Interviewer: The target is the thiamine biosynthesis protein ThiS from Bacillota.

Target sequence: MKVQVYPPPFAKLKDLDEDGMLILEAGATLYTVYRRLWIPLALQPLVICNVNYERVKMKTRLRDGDIISFILPLAGG

Starting minibinder: SEAEIITYQIKRYVAEREAQLMKIERKIEAEDDEEDEELIRLEKEYDELIKETKATLMAMIRALKAAD

Backbone model:
Amino acid sequence: MKVQVYPPPFAKLKDLDEDGMLILEAGATLYTVYRRLWIPLALQPLVICNVNYERVKMKTRLRDGDIISFILPLAGG
Amino acid sequence: SEAEIITYQIKRYVAEREAQLMKIERKIEAEDDEEDEELIRLEKEYDELIKETKATLMAMIRALKAAD
């Protein structure tokens, strides 16, 4: 299955194609995406991670066409 | 430099906290039985660690920005 990913700036993008799509195996979860992009769990509090515009648990199974976004809240600088 | 030192400290802190969080996550996964007292305690432990991690990381990031 394929999912659309909007990654955080510190992720490794090796597995994303030019359109930001990630190919996952059946049964993949949000945790799988963290691992594929090398996003530490410790950095969760610095980002907002949504699946189809909803906060979900790491164990949440993903479906083909899901949209996973990592939003880095602005510090205002 | 000061920025390099702080960057190393951030990386080291993230690695240490990652190990702790992954350990708790595995226990939560094993407790997939909705059984509640233990799962509730584990989820609270995870949330507390996340809150502490945020506070510490934000402080380190502010220090990095000031050094940069």
């Amino acid at each position: 299955m394929k999912v659309q990913v909007y990654p955080p700036p510190f992720a490794k993008l090796k597995d994303l194609d030019e359109d930001g799509m990630l190919i996952l195996e059946a049964g993949a979860t949000l945790y799988t995406v963290y691992r594929r992009l090398w996003i530490p769990l410790a950095l969760q509090p610095l980002v907002i991670c949504n699946v189809n515009y909803e906060r979900v648990k790491m164990k949440t199974r993903l479906r083909d066409g899901d949209i996973i976004s990592f939003i880095l809240p602005l510090a205002g600088g | 430099s000061e920025a390099e030192i702080i960057t190393y400290q951030i990386k080291r802190y993230v690695a240490e906290r990652e190990a702790q969080l992954m350990k708790i996550e595995r226990k939560i996964e094993a407790e997939d039985d909705e059984e509640d007292e233990e799962l509730i305690r584990l989820e609270k432990e995870y949330d507390e660690l996340i809150k502490e991690t945020k506070a510490t990381l934000m402080a380190m990031i502010r220090a990095l920005k000031a050094a940069d």

Designer: All structures and binding outcomes here are computed predictions, not measurements.

Interviewer: The first candidate combines M22F and E29Y. Binder Met22 grazes target Tyr31, Arg35 and Leu41, and binder Glu29 grazes target Lys59. What happens?

Designer: It underperforms in silico, so the start remains the parent, our running best. No reliable pose emerges to show which aromatic is responsible.

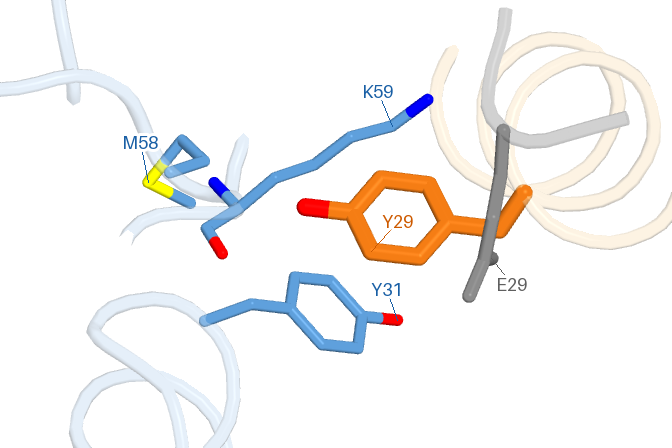
E29Y, with the old side chain gray, the new one orange, and target Tyr31, Met58 and Lys59 blue. The close-ups each come from a single predicted structure, whose polar contacts are dashed; the discussion ignores those that don't recur across predictions.

Interviewer: And I50L with K65A? In the binder's second helix, Ile50 rests against target Gln44 and Pro45, while Lys65 has no lasting contact.

Designer: Predicted affinity is about unchanged, and neither edit is kept. Leu50 touches target Gln44, and Ala65 also lacks a partner.

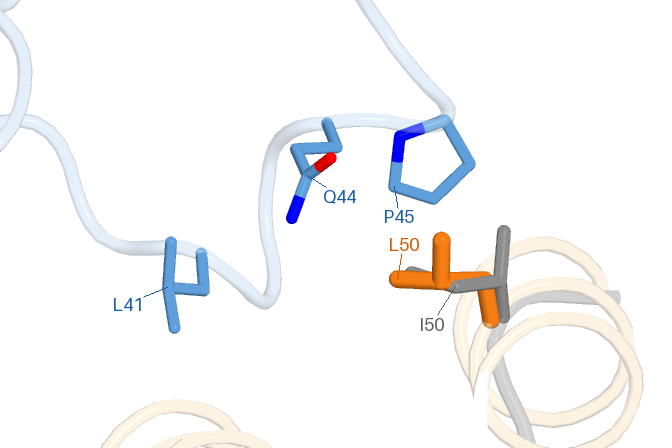
I50L beside target Leu41, Gln44 and Pro45.

Interviewer: What about E18D? In the binder's first helix, Glu18 forms a salt bridge with target Arg35, touches Pro40 and Leu41, and hydrogen-bonds to the backbone of Leu41 and Ala42.

Designer: Predicted affinity increases, making this the parent. Asp18 keeps the salt bridge, the Pro40 contact and the Leu41 hydrogen bond, while binder Met22 settles against target Arg35. The shorter acid may let the helix sit more snugly.

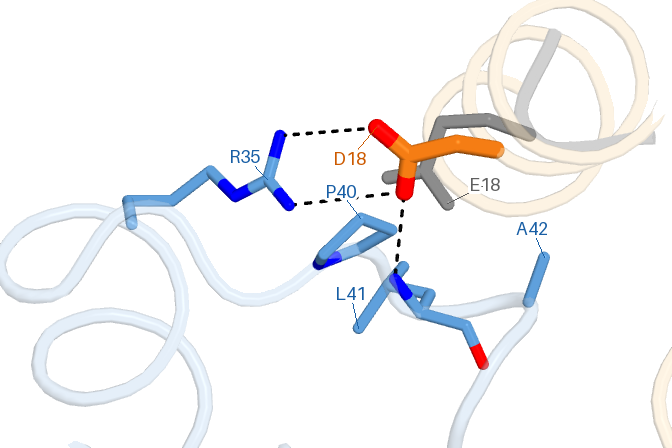
E18D with target Arg35, Pro40, Leu41 and Ala42.

Interviewer: E43G changes binder Glu43, which pairs with target Lys57.

Designer: That is expected to hurt and is dropped. Gly43 makes no stable contact. Losing the charge pair could matter, as could glycine's tendency to loosen helices.

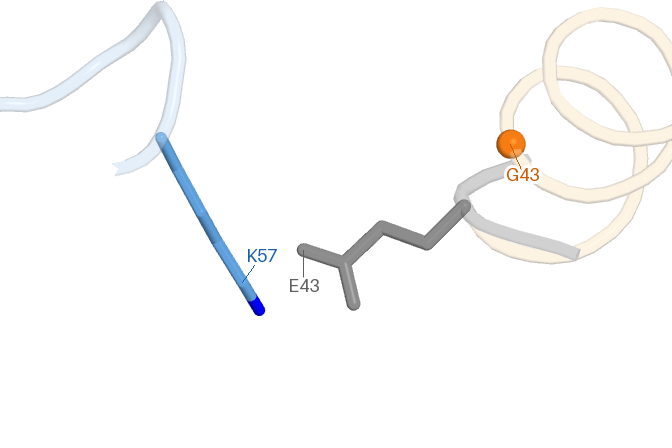
E43G near target Lys57.

Interviewer: How about I50L with T53I? Binder Ile50 meets target Gln44 and Pro45, and binder Thr53 meets target Ala42.

Designer: The pair outperforms the parent in silico, and both edits carry forward. The partners stay the same. Isoleucine plausibly suits alanine's methyl group better than polar threonine does, and I50L made little difference alongside K65A, but no candidate isolates T53I.

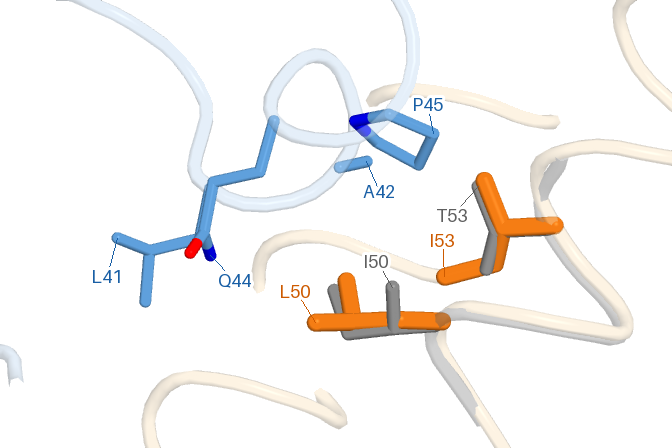
I50L and T53I against target Leu41, Ala42, Gln44 and Pro45.

Interviewer: D18I replaces the aspartate that engages target Arg35, Pro40 and the Leu41 backbone.

Designer: Predicted affinity decreases sharply, and the binder has no dependable placement. Isoleucine's side chain can form neither a salt bridge nor a hydrogen bond, which probably explains it.

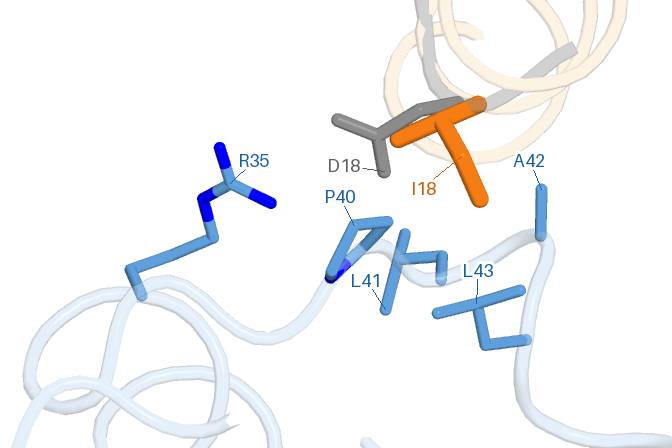
D18I laid onto the parent's pose, near target Arg35, Pro40 and Leu41.

Interviewer: And D18Y, starting from those same contacts?

Designer: It underperforms badly in silico, again with an uncertain pose, so Asp18 stays. Tyrosine can hydrogen-bond, but a bulky neutral ring seems a poor substitute for a compact carboxylate.

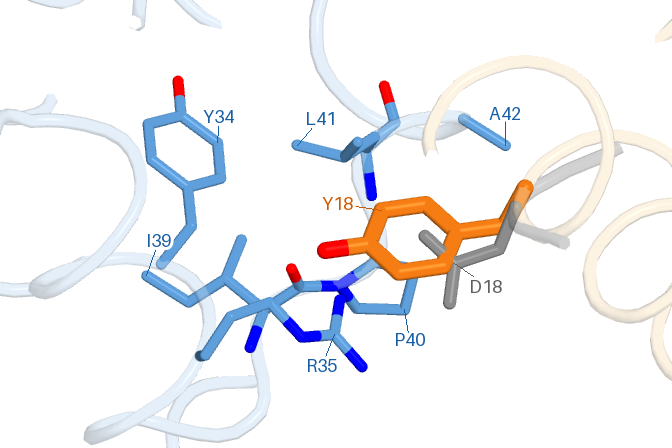
D18Y laid onto the parent's pose, near target Tyr34, Arg35, Pro40 and Leu41.

Interviewer: L57V alters binder Leu57, which lies against target Leu46.

Designer: Predicted affinity decreases. Val57 still reaches Leu46, and binder Met58 joins in, but the shorter, beta-branched valine may fit less well and favor the helix less.

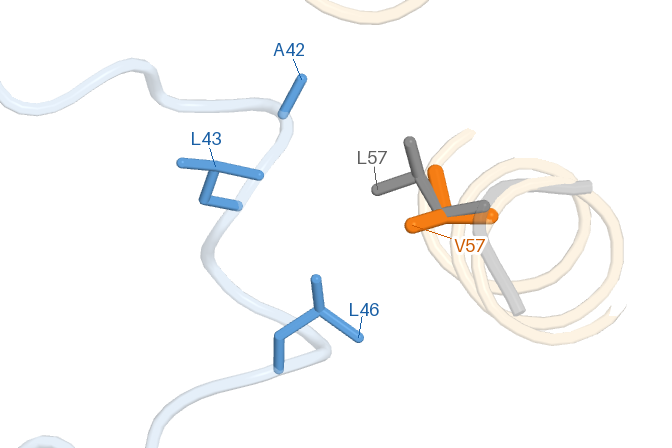
L57V with target Ala42, Leu43 and Leu46.

Interviewer: What does L57D do at that same contact with target Leu46?

Designer: It is expected to hurt greatly, so Leu57 remains. The complex cannot be modelled with confidence, probably because burying a charge against leucine is costly.

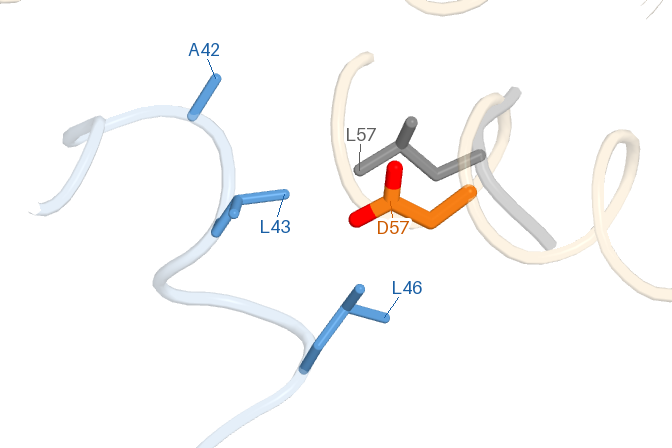
L57D laid onto the parent's pose, beside target Ala42, Leu43 and Leu46.

Interviewer: Consider D18E with I53A. Binder Asp18 engages target Arg35, Pro40 and Leu41, and binder Ile53 covers target Ala42.

Designer: Predicted affinity falls steeply, and the parent stands. There is no trustworthy pose. Glutamate was accommodated in the starting design, so I suspect lost packing at position 53 adds to the cost, though the effects aren't separated.

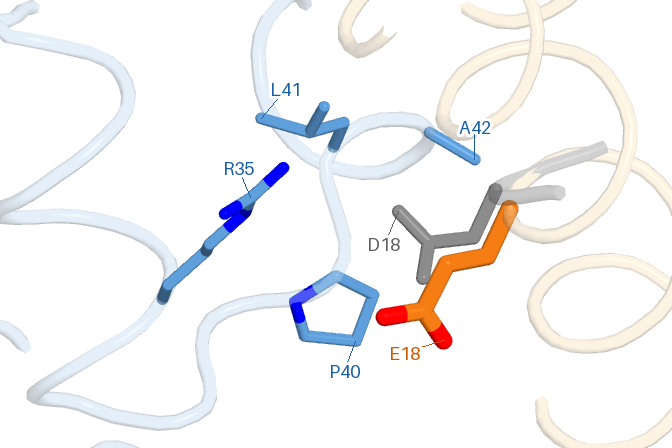
D18E among target Arg35, Pro40, Leu41 and Ala42.

Interviewer: And I28E with K54H? Binder Ile28 brushes target Lys59, while binder Lys54 leans on target Pro45.

Designer: This candidate underperforms by a wide margin in silico and is set aside. Its pose is unresolved, so contacts cannot explain the loss or assign it to either edit.

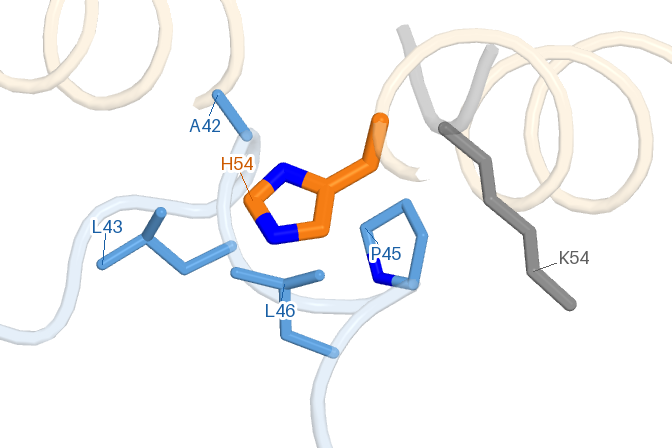
K54H laid onto the parent's pose, near target Pro45 and Leu46.

Interviewer: L21K comes with I61A. Binder Leu21 sits on target Leu41 and Ala42, and binder Ile61 just reaches target Leu46.

Designer: Together they are expected to hurt severely, and neither is kept. No convincing pose forms. A charge on a nonpolar patch and a trimmed hydrophobic side chain could both contribute.

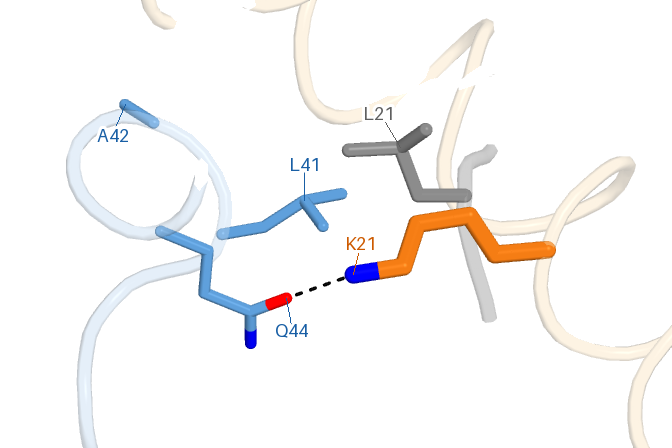
L21K facing target Leu41, Ala42 and Gln44.

Interviewer: What about E25A? Binder Glu25 lies against target Tyr31 and Met58.

Designer: It outperforms in silico and becomes the parent. Ala25 still touches target Tyr31, now joined by binder Ile28 and Glu29. Target Arg35 switches its salt bridge from binder Asp18 to Glu29, and binder Met22 loses its packing against target Arg35 and Leu41. The small side chain apparently lets the helix close around the tyrosine.

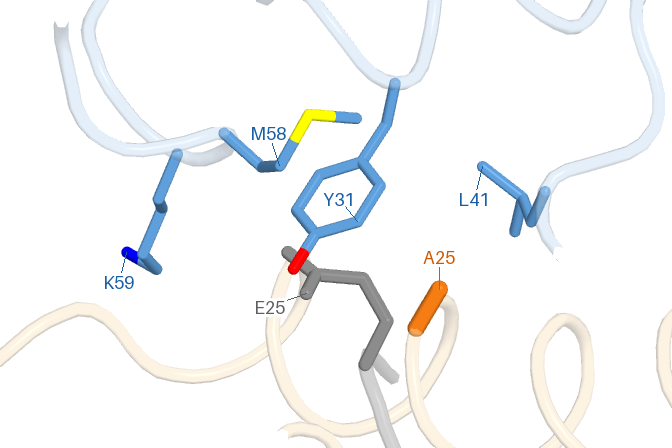
E25A with target Tyr31, Leu41, Met58 and Lys59.

Interviewer: L21V changes the binder leucine spanning target Leu41 and Ala42.

Designer: Predicted affinity decreases greatly, so Leu21 stays. Val21 reaches only Leu41, which binder Met22 also touches again. Binder Ile28 and Glu29 leave target Tyr31, and Glu29 loses its salt bridge. Both length and nonpolar character seem to matter here.

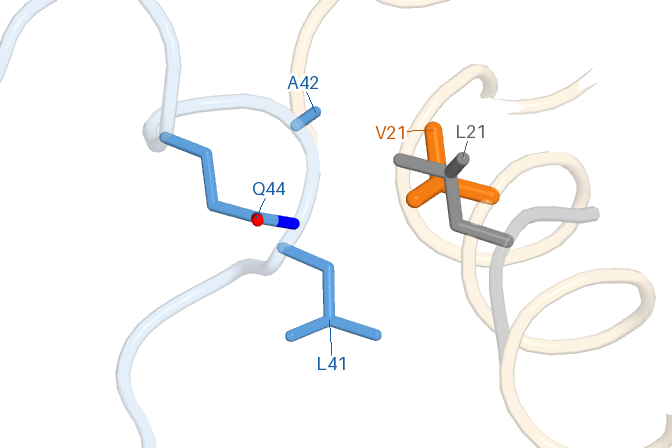
L21V beside target Leu41, Ala42 and Gln44.

Interviewer: How does L39Q with K54I fare? Binder Leu39 skims target Lys59, and binder Lys54 contacts target Pro45.

Designer: It underperforms heavily in silico and is dropped. Both contacts persist, and binder Met22 regains target Arg35 and Leu41. However, binder Ile28 leaves target Tyr31, and binder Arg26 approaches target Arg35, where the like charges may repel.

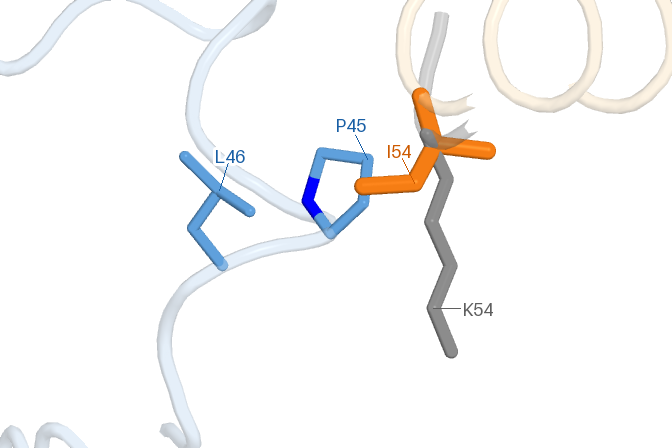
K54I near target Pro45 and Leu46.

Interviewer: And I61L? In this parent, binder Ile61 rests on target Leu46.

Designer: Predicted affinity holds about level, and the parent keeps Ile61. Leucine makes the same contact, suggesting that either hydrophobic shape serves.

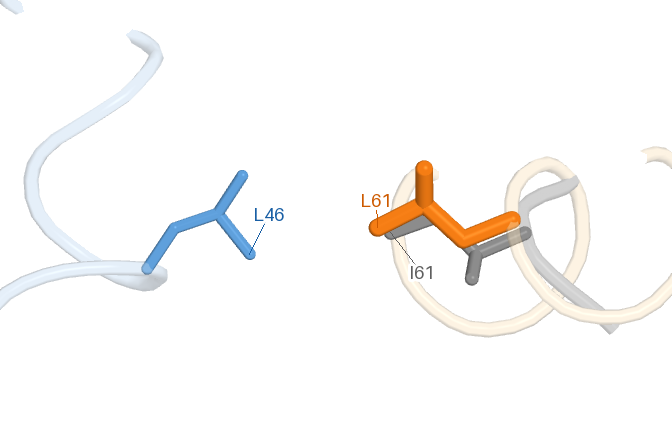
I61L against target Leu46.

Interviewer: What about K54I alone, at the contact with target Pro45?

Designer: It is expected to hurt, so Lys54 stays. Ile54 still touches the proline, and binder Met22 gains target Arg35 and Leu41, so the contacts don't explain the loss. The larger drop with L39Q suggests that edit carried its own cost.

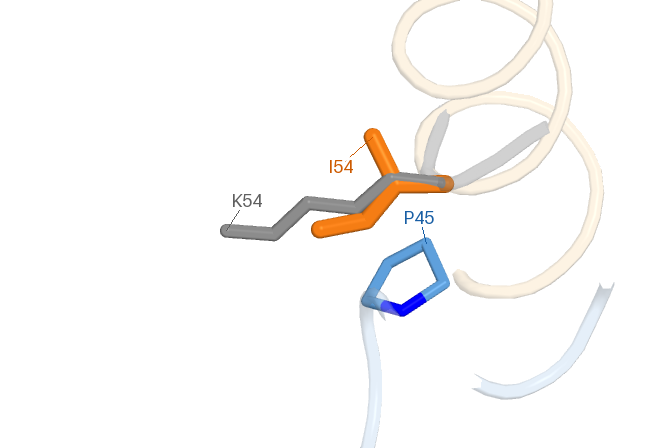
K54I beside target Pro45.

Interviewer: L50S replaces the binder leucine covering target Gln44 and Pro45.

Designer: Predicted affinity decreases sharply. Ser50 hardly reaches either residue, and binder Tyr46 loses target Tyr31 and Gln44, including its hydrogen bond. Binder Glu43 pairs with target Lys57 again, without making up the difference. Leucine probably both fills this space and supports the neighboring tyrosine.

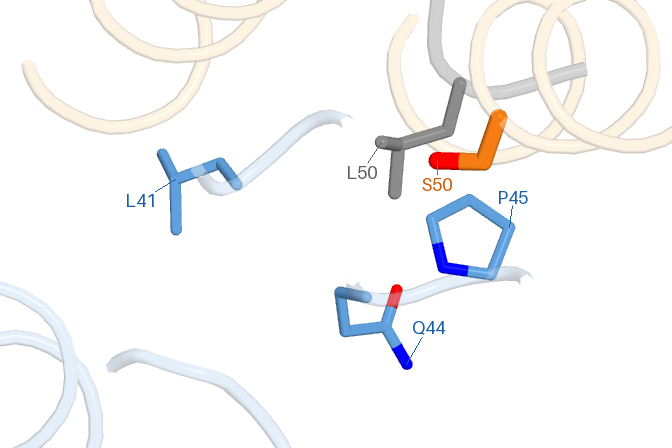
L50S with target Leu41, Gln44 and Pro45.

Interviewer: Which candidate ranks highest overall?

Designer: The one carrying E18D, E25A, I50L and T53I, which far outperforms the start in silico and has a confidently predicted interface.

Its sequence: SEAEIITYQIKRYVAERDAQLMKIARKIEAEDDEEDEELIRLEKEYDELLKEIKATLMAMIRALKAAD

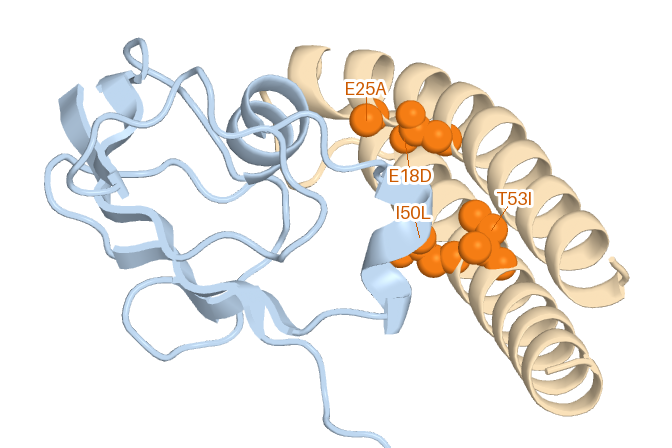
The final complex, with the target pale blue, the binder pale orange and side chains that differ from the start as orange spheres.

Interviewer: So what does this target want from a binder?

Designer: The predictions favor nonpolar cover along target residues Pro40 to Leu46. The binder supplies Val14 on target Pro40 and Leu43, Leu21 on Leu41 and Ala42, Ile53 on Ala42, Leu50 on Gln44 and Pro45, and Leu57 on Leu46, joined by isoleucine or leucine at 61.

Around that patch, they favor a short acid at binder position 18 to hydrogen-bond to the target's Leu41 backbone, with binder Tyr46 bonding to target Gln44 and binder Lys54 lying on target Pro45. A small residue at binder position 25 appears to let Ile28 and Glu29 reach target Tyr31, with Glu29 also pairing with target Arg35.

On the binder, they disfavor bulky neutral residues at 18, shorter or more polar replacements for the leucines at 21, 50 and 57, glycine at 43 and isoleucine at 54.